# Fitting a helical minibinder to a tetratricopeptide repeat surface

An exposed patch of aromatic and aliphatic side chains, bordered by charged and polar groups, poses a double problem: a binder must cover the oily surface without stranding its polar neighbours away from water. Here that patch belonged to a tetratricopeptide repeat protein from Algoriphagus, and the starting design was a 75-residue minibinder.

Target sequence: MSNLNRLRALHEFCETEPDNPFNWYALALEYQEHDPEKTSELFNKLLLEHPDYLPTYYPAAHFFSDQDDIEKALDIFEKGISLAKIQGETKTLNELSSALEMLKFENDLD

Starting binder sequence: MSPEEEEEAESLRRFIIRLYERMKDRMTISDLRNLIRIFKVFLSELDPDVPPDFRYEIRSILRSLEEELERKEAQ

Structure prediction before any mutation:
Amino acid sequence: MSNLNRLRALHEFCETEPDNPFNWYALALEYQEHDPEKTSELFNKLLLEHPDYLPTYYPAAHFFSDQDDIEKALDIFEKGISLAKIQGETKTLNELSSALEMLKFENDLD
Amino acid sequence: MSPEEEEEAESLRRFIIRLYERMKDRMTISDLRNLIRIFKVFLSELDPDVPPDFRYEIRSILRSLEEELERKEAQ
């Protein structure tokens, strides 16, 4: 099995069920090691069109931090924290909060 | 197994870990169905020359997901 076969299958899922954020999320993760521009596009799509899909926030914020877009990473962490509170997802809230504080420390922010 | 087949298997393993690790404590019925669907497709397209241990590992994960789905649907 090749990366191209996996990408083909994931693209098919996204085309068949375009309103399912899980499919776009899986596609973004598959592109992450190979195509940062496509990964950025997919995470931005998820954040815009599926802002209530909590799984997006942790990997998206880390991705943009790795791309040196610190302002965007901070914004994504903060929005994910707010959403985790609304959804009552305590483990996710703690993970996002810890990651946000580490990013602030690494960049000498408050 | 060729070096290319080893890299393909390892790439798939990394993808599975990233996908599963973020969701395992927060999986809805919909997420479980989506994961099961994806794993079944990837398993069916897996190169027959990939080591049997890796194929068995994927089947084991799939079985665990199916059991979790059955538990959630029974509630």

All structures and binding effects described here were computed, and only experiments could confirm them.

The binder's first helix ran across target Tyr25, Ala26 and Leu29, while its second covered target Leu10 and Phe13. Both met target Phe22. Each mutant was made from, and compared with, the best design so far.

## R14T and L19M

Together, R14T and L19M left predicted binding about the same and were not kept. In the first helix, binder Met19 reached target Phe22, Tyr25, Ala26 and Leu29 just as leucine had, as befits a flexible hydrophobic replacement. Binder Thr14 only grazed target Glu33, giving up arginine's salt bridge. That bridge may have been dispensable, although methionine could have masked its loss.

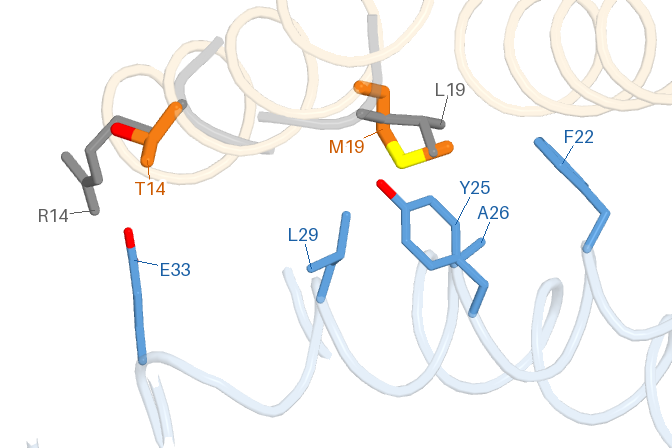
L19M and R14T near target Phe22, Tyr25, Leu29 and Glu33, with old side chains gray, new ones orange and target residues blue. The close-ups each come from a single predicted structure, whose polar contacts are dashed; the description keeps to bonds found in a majority of the models.

## M23W and R26E

The mutant carrying M23W and R26E performed comparably in silico and was set aside. Binder Trp23 touched target Pro55 instead of Phe22 and Tyr25. In the binder's loop, Glu26 still hydrogen-bonded to target Thr92 and met Lys91, but lost the salt bridge to Glu95 and approached the like-charged Glu89. Gains and losses may have cancelled.

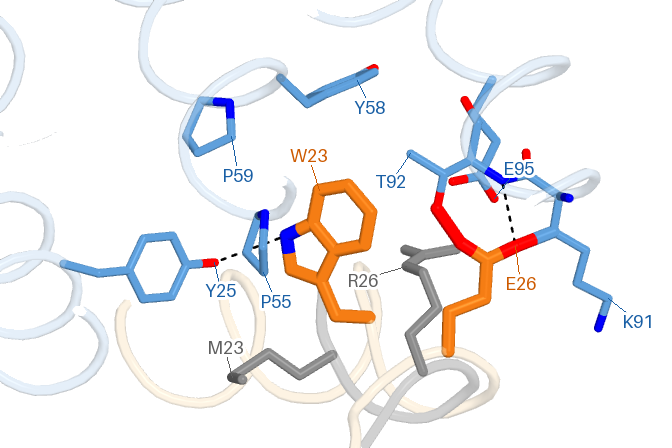
M23W and R26E beside target Tyr25, Pro55, Lys91, Thr92 and Glu95.

## E8P and R14S

Combining E8P with R14S was predicted to impair binding. Binder Pro8 lost glutamate's contact with target Ser2, and binder Ser14 made no salt bridge to target Glu33. Proline lacks the backbone amide hydrogen that helices use, making it a plausible culprit given the earlier tolerance of threonine at position 14, but neither mutation was tested alone.

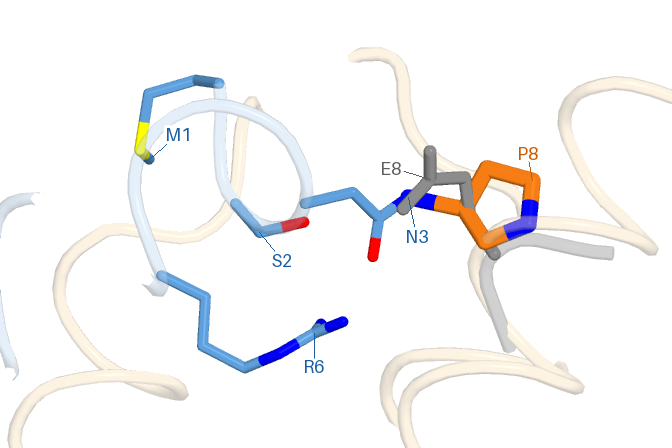
E8P beside target Met1, Ser2, Asn3 and Arg6.

## S11K and L12Y

With S11K and L12Y, the binder underperformed in silico. Its Ser11 had hydrogen-bonded to target Arg6, whereas lysine, whose charged amine cannot accept such a bond, found no stable partner. Binder Tyr12 stayed against that arginine, but binder Phe15 and Leu19 lost target Ala26, suggesting that the pair disturbed the seating of the first helix.

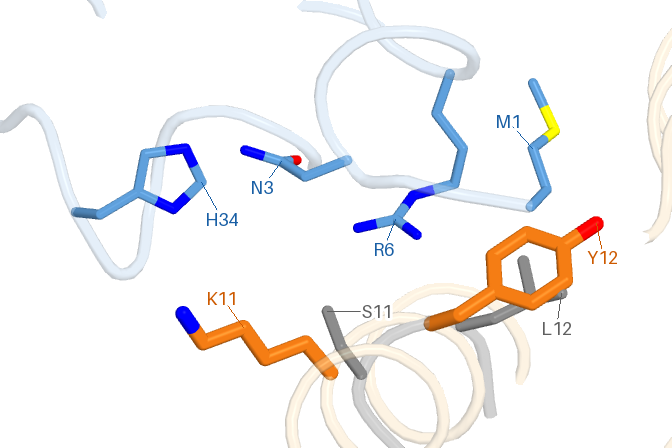
L12Y and S11K near target Met1, Asn3, Arg6 and His34.

## L19Y

L19Y alone was predicted to impair binding. Binder Tyr19 retained target Phe22, Tyr25 and Ala26 but lost Leu29, and the salt bridge from binder Arg22 to target Glu95 disappeared. Leucine and methionine had both suited this hydrophobic patch, so the larger, rigid ring probably had the wrong shape.

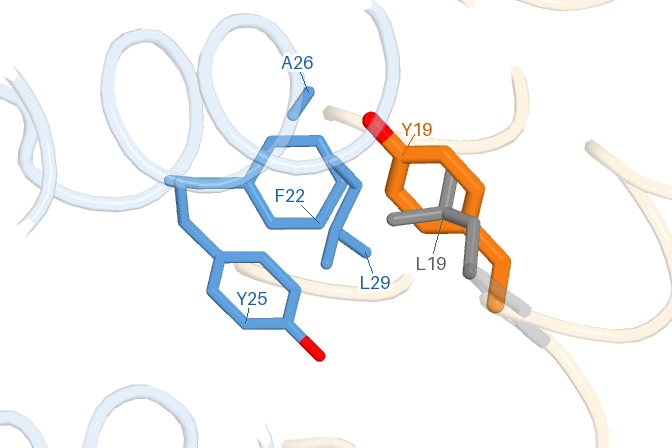
L19Y against target Phe22, Tyr25, Ala26 and Leu29.

## L35F

L35F made no appreciable difference to predicted binding and was not kept. From the second helix, either side chain rested against target Phe22. Binder Asp31 also reached that ring, while binder Leu19 lost target Ala26. Extra aromatic surface apparently offered little beyond leucine.

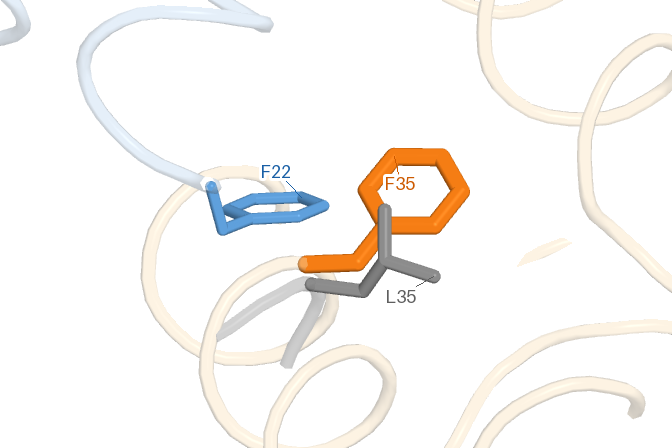
L35F beside target Phe22.

## R37W

The R37W mutant underperformed by a wide margin in silico. In the second helix, binder Arg37 had lain against target Phe13, formed a salt bridge with Glu17 and hydrogen-bonded to Asn23. Tryptophan touched target Phe13 and Ala9 but abandoned the polar interactions. Binder Ser11 and Arg18 also lost their hydrogen bonds, so both missing charge and disruptive bulk may have contributed.

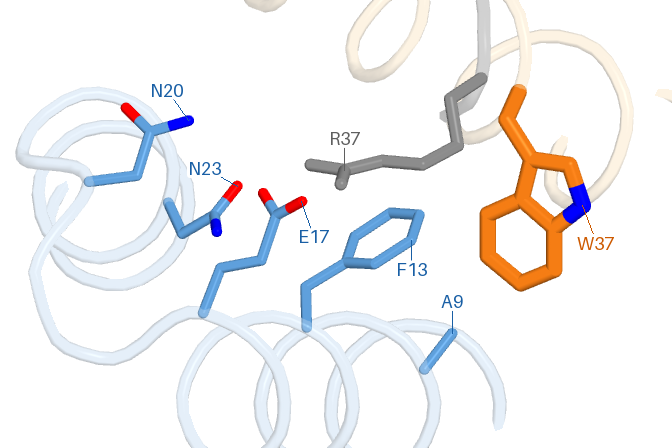
R37W among target Ala9, Phe13, Glu17 and Asn23.

## R37K

Predicted binding was essentially unchanged by R37K, and arginine stayed. Binder Lys37 preserved the contact with target Phe13 and the salt bridge to Glu17, though not the hydrogen bond to Asn23. Read alongside tryptophan, this suggested that a flexible, positively charged chain mattered more than that particular bond.

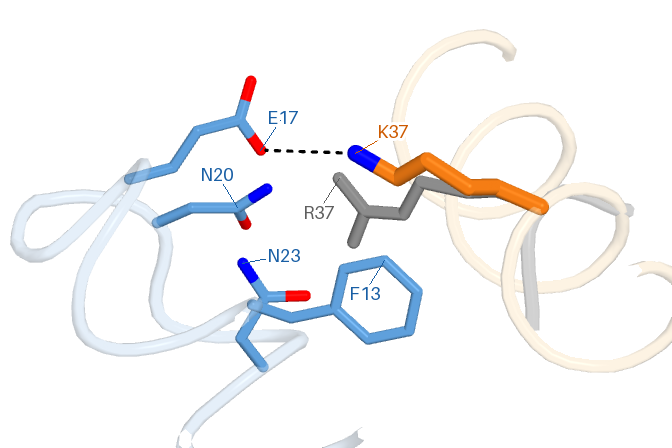
R37K among target Phe13, Glu17, Asn20 and Asn23.

## M23F and N34E

Pairing M23F with N34E was predicted to impair binding. Binder Phe23 kept target Phe22 and Tyr25 and added Pro55. In the second helix, however, binder Glu34 lost asparagine's hydrogen bond to target Asn20 and placed negative charge near target Glu17. Repulsion was a reasonable explanation, although the two mutations were not separated.

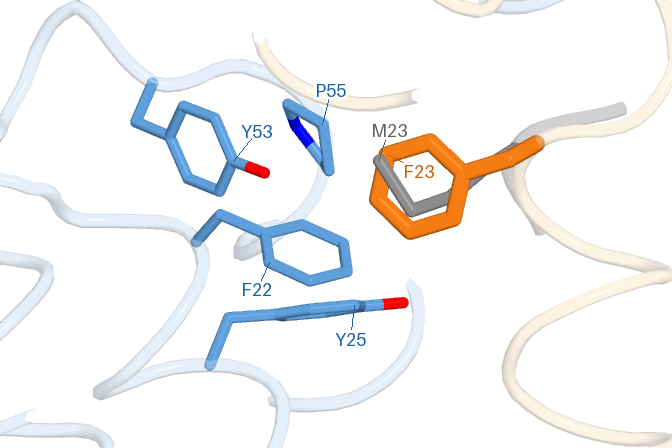
M23F near target Phe22, Tyr25, Tyr53 and Pro55.

## F42Y

The F42Y mutant ran level with the best design so far in silico and was not adopted. Binder Tyr42, in the second helix, kept target Met1 and Arg6, lost Leu10 and hydrogen-bonded to Glu30. The new bond perhaps only repaid the lost hydrophobic contact and the cost of taking a hydroxyl out of water.

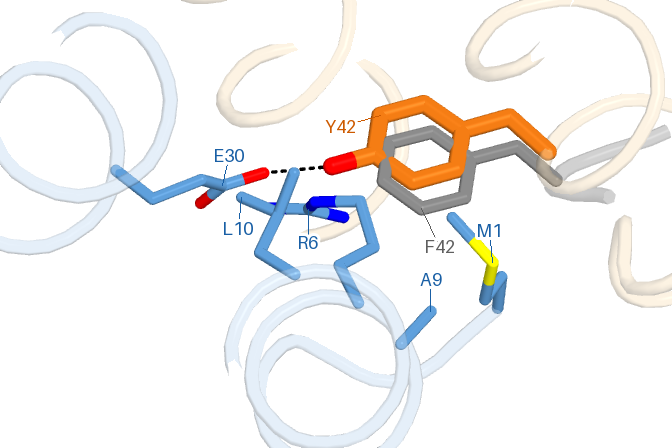
F42Y near target Met1, Arg6, Leu10 and Glu30.

## N34Q

N34Q outperformed the starting design in silico and was carried forward. Binder Asn34 had hydrogen-bonded to target Asn20; glutamine, longer by one methylene, bonded to target Glu17 and Asn23 while staying against Phe22. Unlike charged glutamate, its neutral amide can donate a hydrogen bond to a carboxylate, which probably suited this acidic edge. Binder Arg37 gave up its own bond to target Asn23, while binder Met23 gained target Pro55.

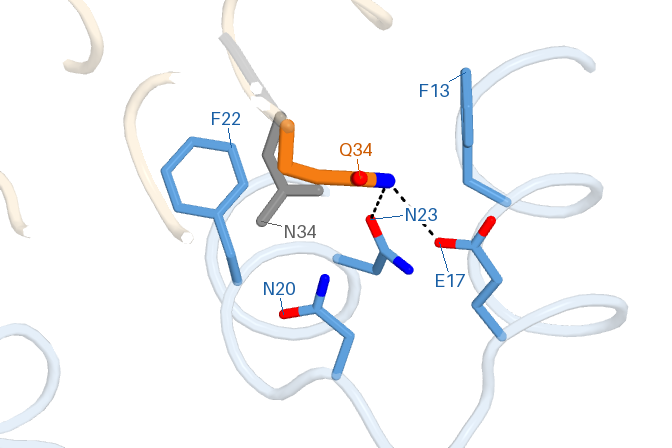
N34Q among target Glu17, Asn20, Phe22 and Asn23.

## M27K and D31Y

Adding M27K and D31Y was predicted to impair binding severely. The binder's loop residue Met27 had touched target Phe22, but lysine made no lasting contact. In the second helix, binder Tyr31 kept target Phe22 and gained Tyr25, yet lost aspartate's hydrogen bond to Tyr53. Binder Met23 also lost its hydrophobic partners, suggesting that the pair disrupted this whole corner.

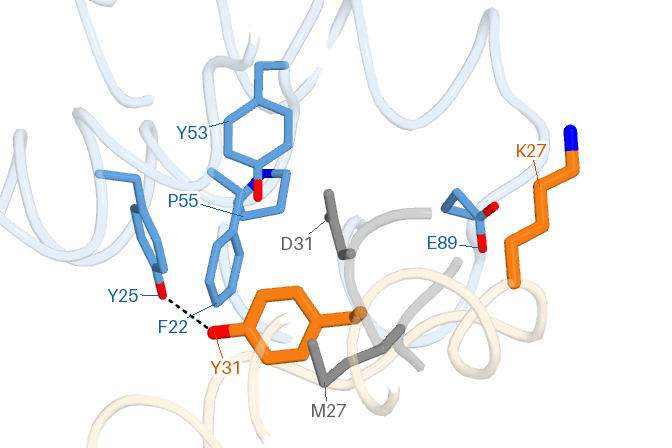
D31Y and M27K near target Phe22, Tyr25, Tyr53 and Pro55.

## A9Q and M23L

A9Q with M23L was predicted to improve binding, and both joined N34Q in the best design so far. Binder position 9 had no persistent target contact before or after. Further along the first helix, binder Leu23 retained target Pro55 but lost Phe22 and Tyr25. The contacts did not explain the gain, and neither mutation could be credited alone.

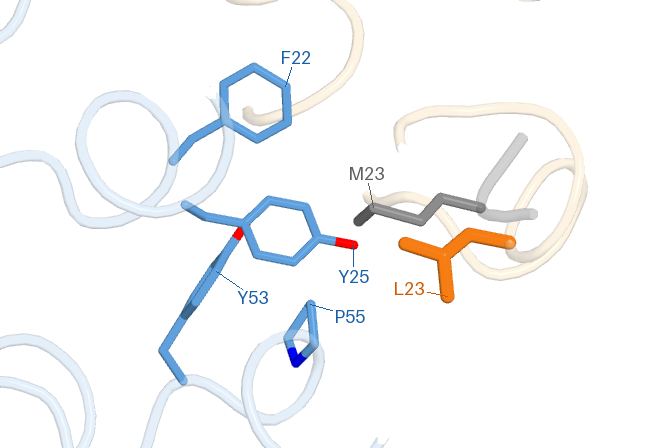
M23L near target Phe22, Tyr25, Tyr53 and Pro55.

## F15Y and L35M

F15Y and L35M together had little effect on predicted binding and were not kept. Binder Phe15 had by now settled against target Leu10 and Glu30. Tyrosine exchanged target Leu10 for Leu29 and hydrogen-bonded to the Ala26 backbone, apparently an even trade. Binder Met35 covered target Phe22 as leucine had.

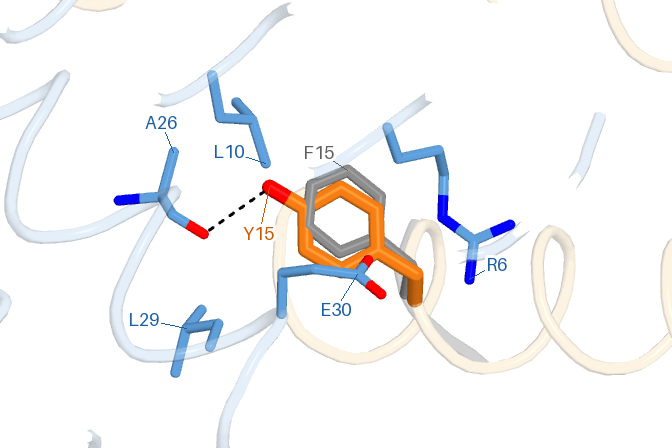
F15Y among target Leu10, Ala26, Leu29 and Glu30.

## R18G

The R18G mutant underperformed in silico. From the first helix, binder Arg18 had hydrogen-bonded to the backbone of target Leu29 and formed a salt bridge with Glu33. Glycine did neither, and binder Arg14 lost its bridge too. These losses, perhaps compounded by glycine's poor helix propensity, likely explained the decline.

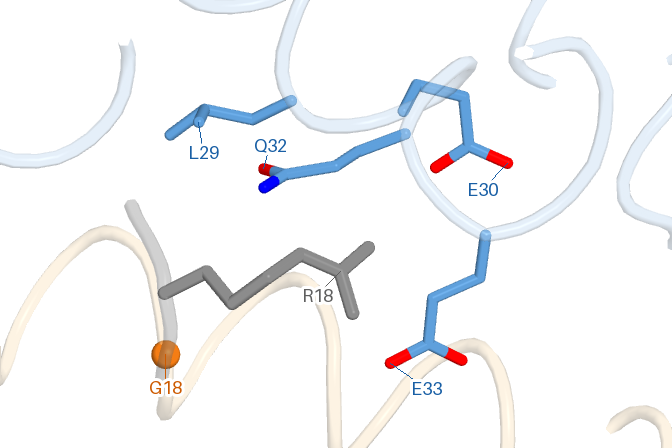
R18G beside target Leu29, Glu30, Gln32 and Glu33.

## S11D and F15E

Introducing S11D and F15E was predicted to impair binding. Binder Asp11 lost serine's hydrogen bond to target Arg6. Binder Glu15 formed a salt bridge with that arginine, but gave up target Leu10 and sat near the negative Glu30. The binder shifted, and its Arg14 and Arg18 lost their bridges to target Glu33. The new charge pair seemingly could not repay these costs.

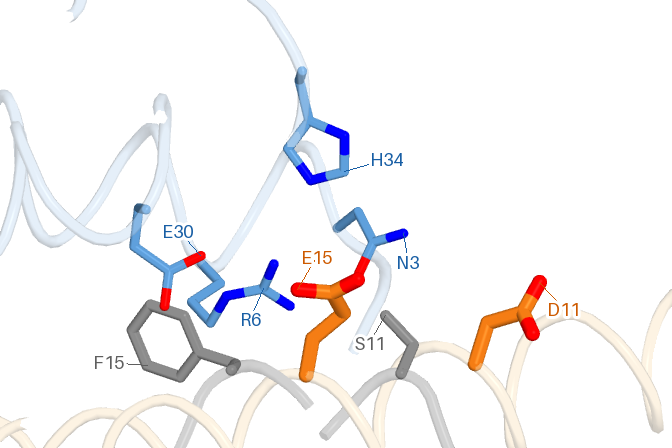
F15E and S11D near target Arg6 and Glu30, with the old binder laid onto the new pose.

## F15Y

On its own, F15Y performed much like the best design so far in silico, and phenylalanine stayed. Binder Tyr15 again swapped target Leu10 for Leu29 and bonded to the Ala26 backbone. This suggested that L35M had not concealed a benefit earlier, and that either ring suited the position.

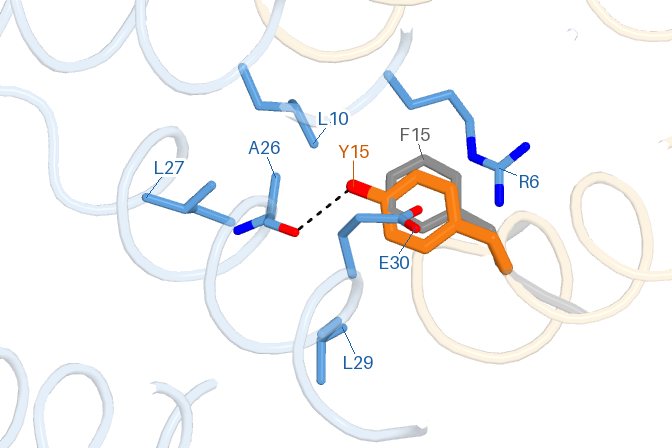
F15Y beside target Leu10, Ala26, Leu29 and Glu30.

## R18Y

R18Y underperformed badly in silico. Binder Tyr18 leaned against target Leu29 but lost the backbone hydrogen bond and the salt bridge to Glu33. Binder Phe15 also lost target Leu10, and binder Leu19 lost target Phe22. The ring may therefore have done more harm than glycine by unsettling neighbouring hydrophobic contacts as well.

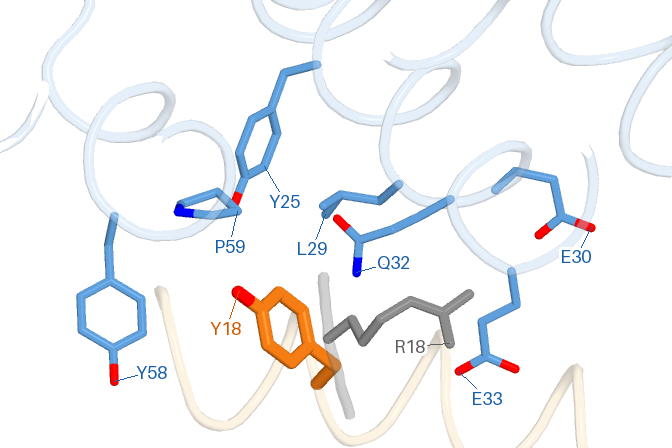
R18Y near target Tyr25, Leu29, Glu33 and Tyr58.

## The design with A9Q, M23L and N34Q

The overall best design carried A9Q, M23L and N34Q. It far outperformed the start in silico, and its interface was predicted with confidence.

Final binder sequence: MSPEEEEEQESLRRFIIRLYERLKDRMTISDLRQLIRIFKVFLSELDPDVPPDFRYEIRSILRSLEEELERKEAQ

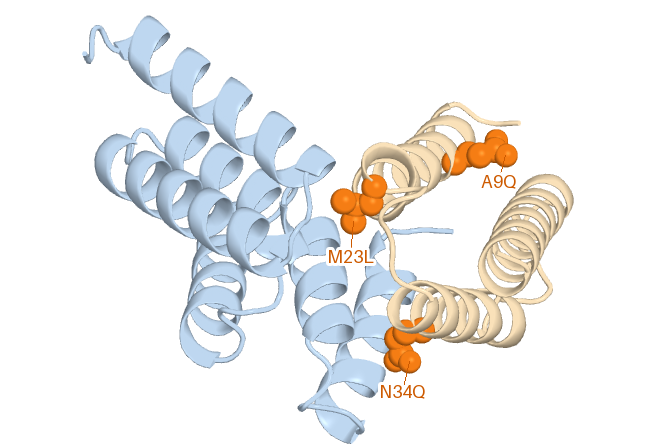
The final complex, with the target pale blue, the binder pale orange and the side chains changed by A9Q, M23L and N34Q as orange spheres.

## What this target wanted from a binder

The predictions favored a hydrophobic centre, with binder Phe15, Leu19, Leu35, Ile38, Val41 and Phe42 covering the surface around target Leu10, Phe13, Phe22 and Leu29. Binder positions 15 and 42 accepted phenylalanine or tyrosine, position 35 accepted several hydrophobic shapes, and position 19 suited a nonaromatic chain. Leucine at 23 was favored in combination with glutamine at 9.

Around that centre, the predictions favored polar groups matched to the target's acidic rim: arginine at binder position 18 for target Glu33 and the Leu29 backbone, arginine or lysine at binder position 37 for target Glu17, and glutamine at binder position 34 for target Glu17 and Asn23. The best design also retained binder Arg22 and Arg26 against target Glu95, binder Ser11 against target Arg6, and binder Asp31 against target Tyr53.

The clearest things to avoid in the binder were aromatic replacements for Arg18 or Arg37, followed by glycine at 18 and tyrosine at 19. Paired mutations also cautioned, less directly, against proline in the first helix, acids facing target Glu17 or Glu30, and lysine at binder position 27 with tyrosine at 31.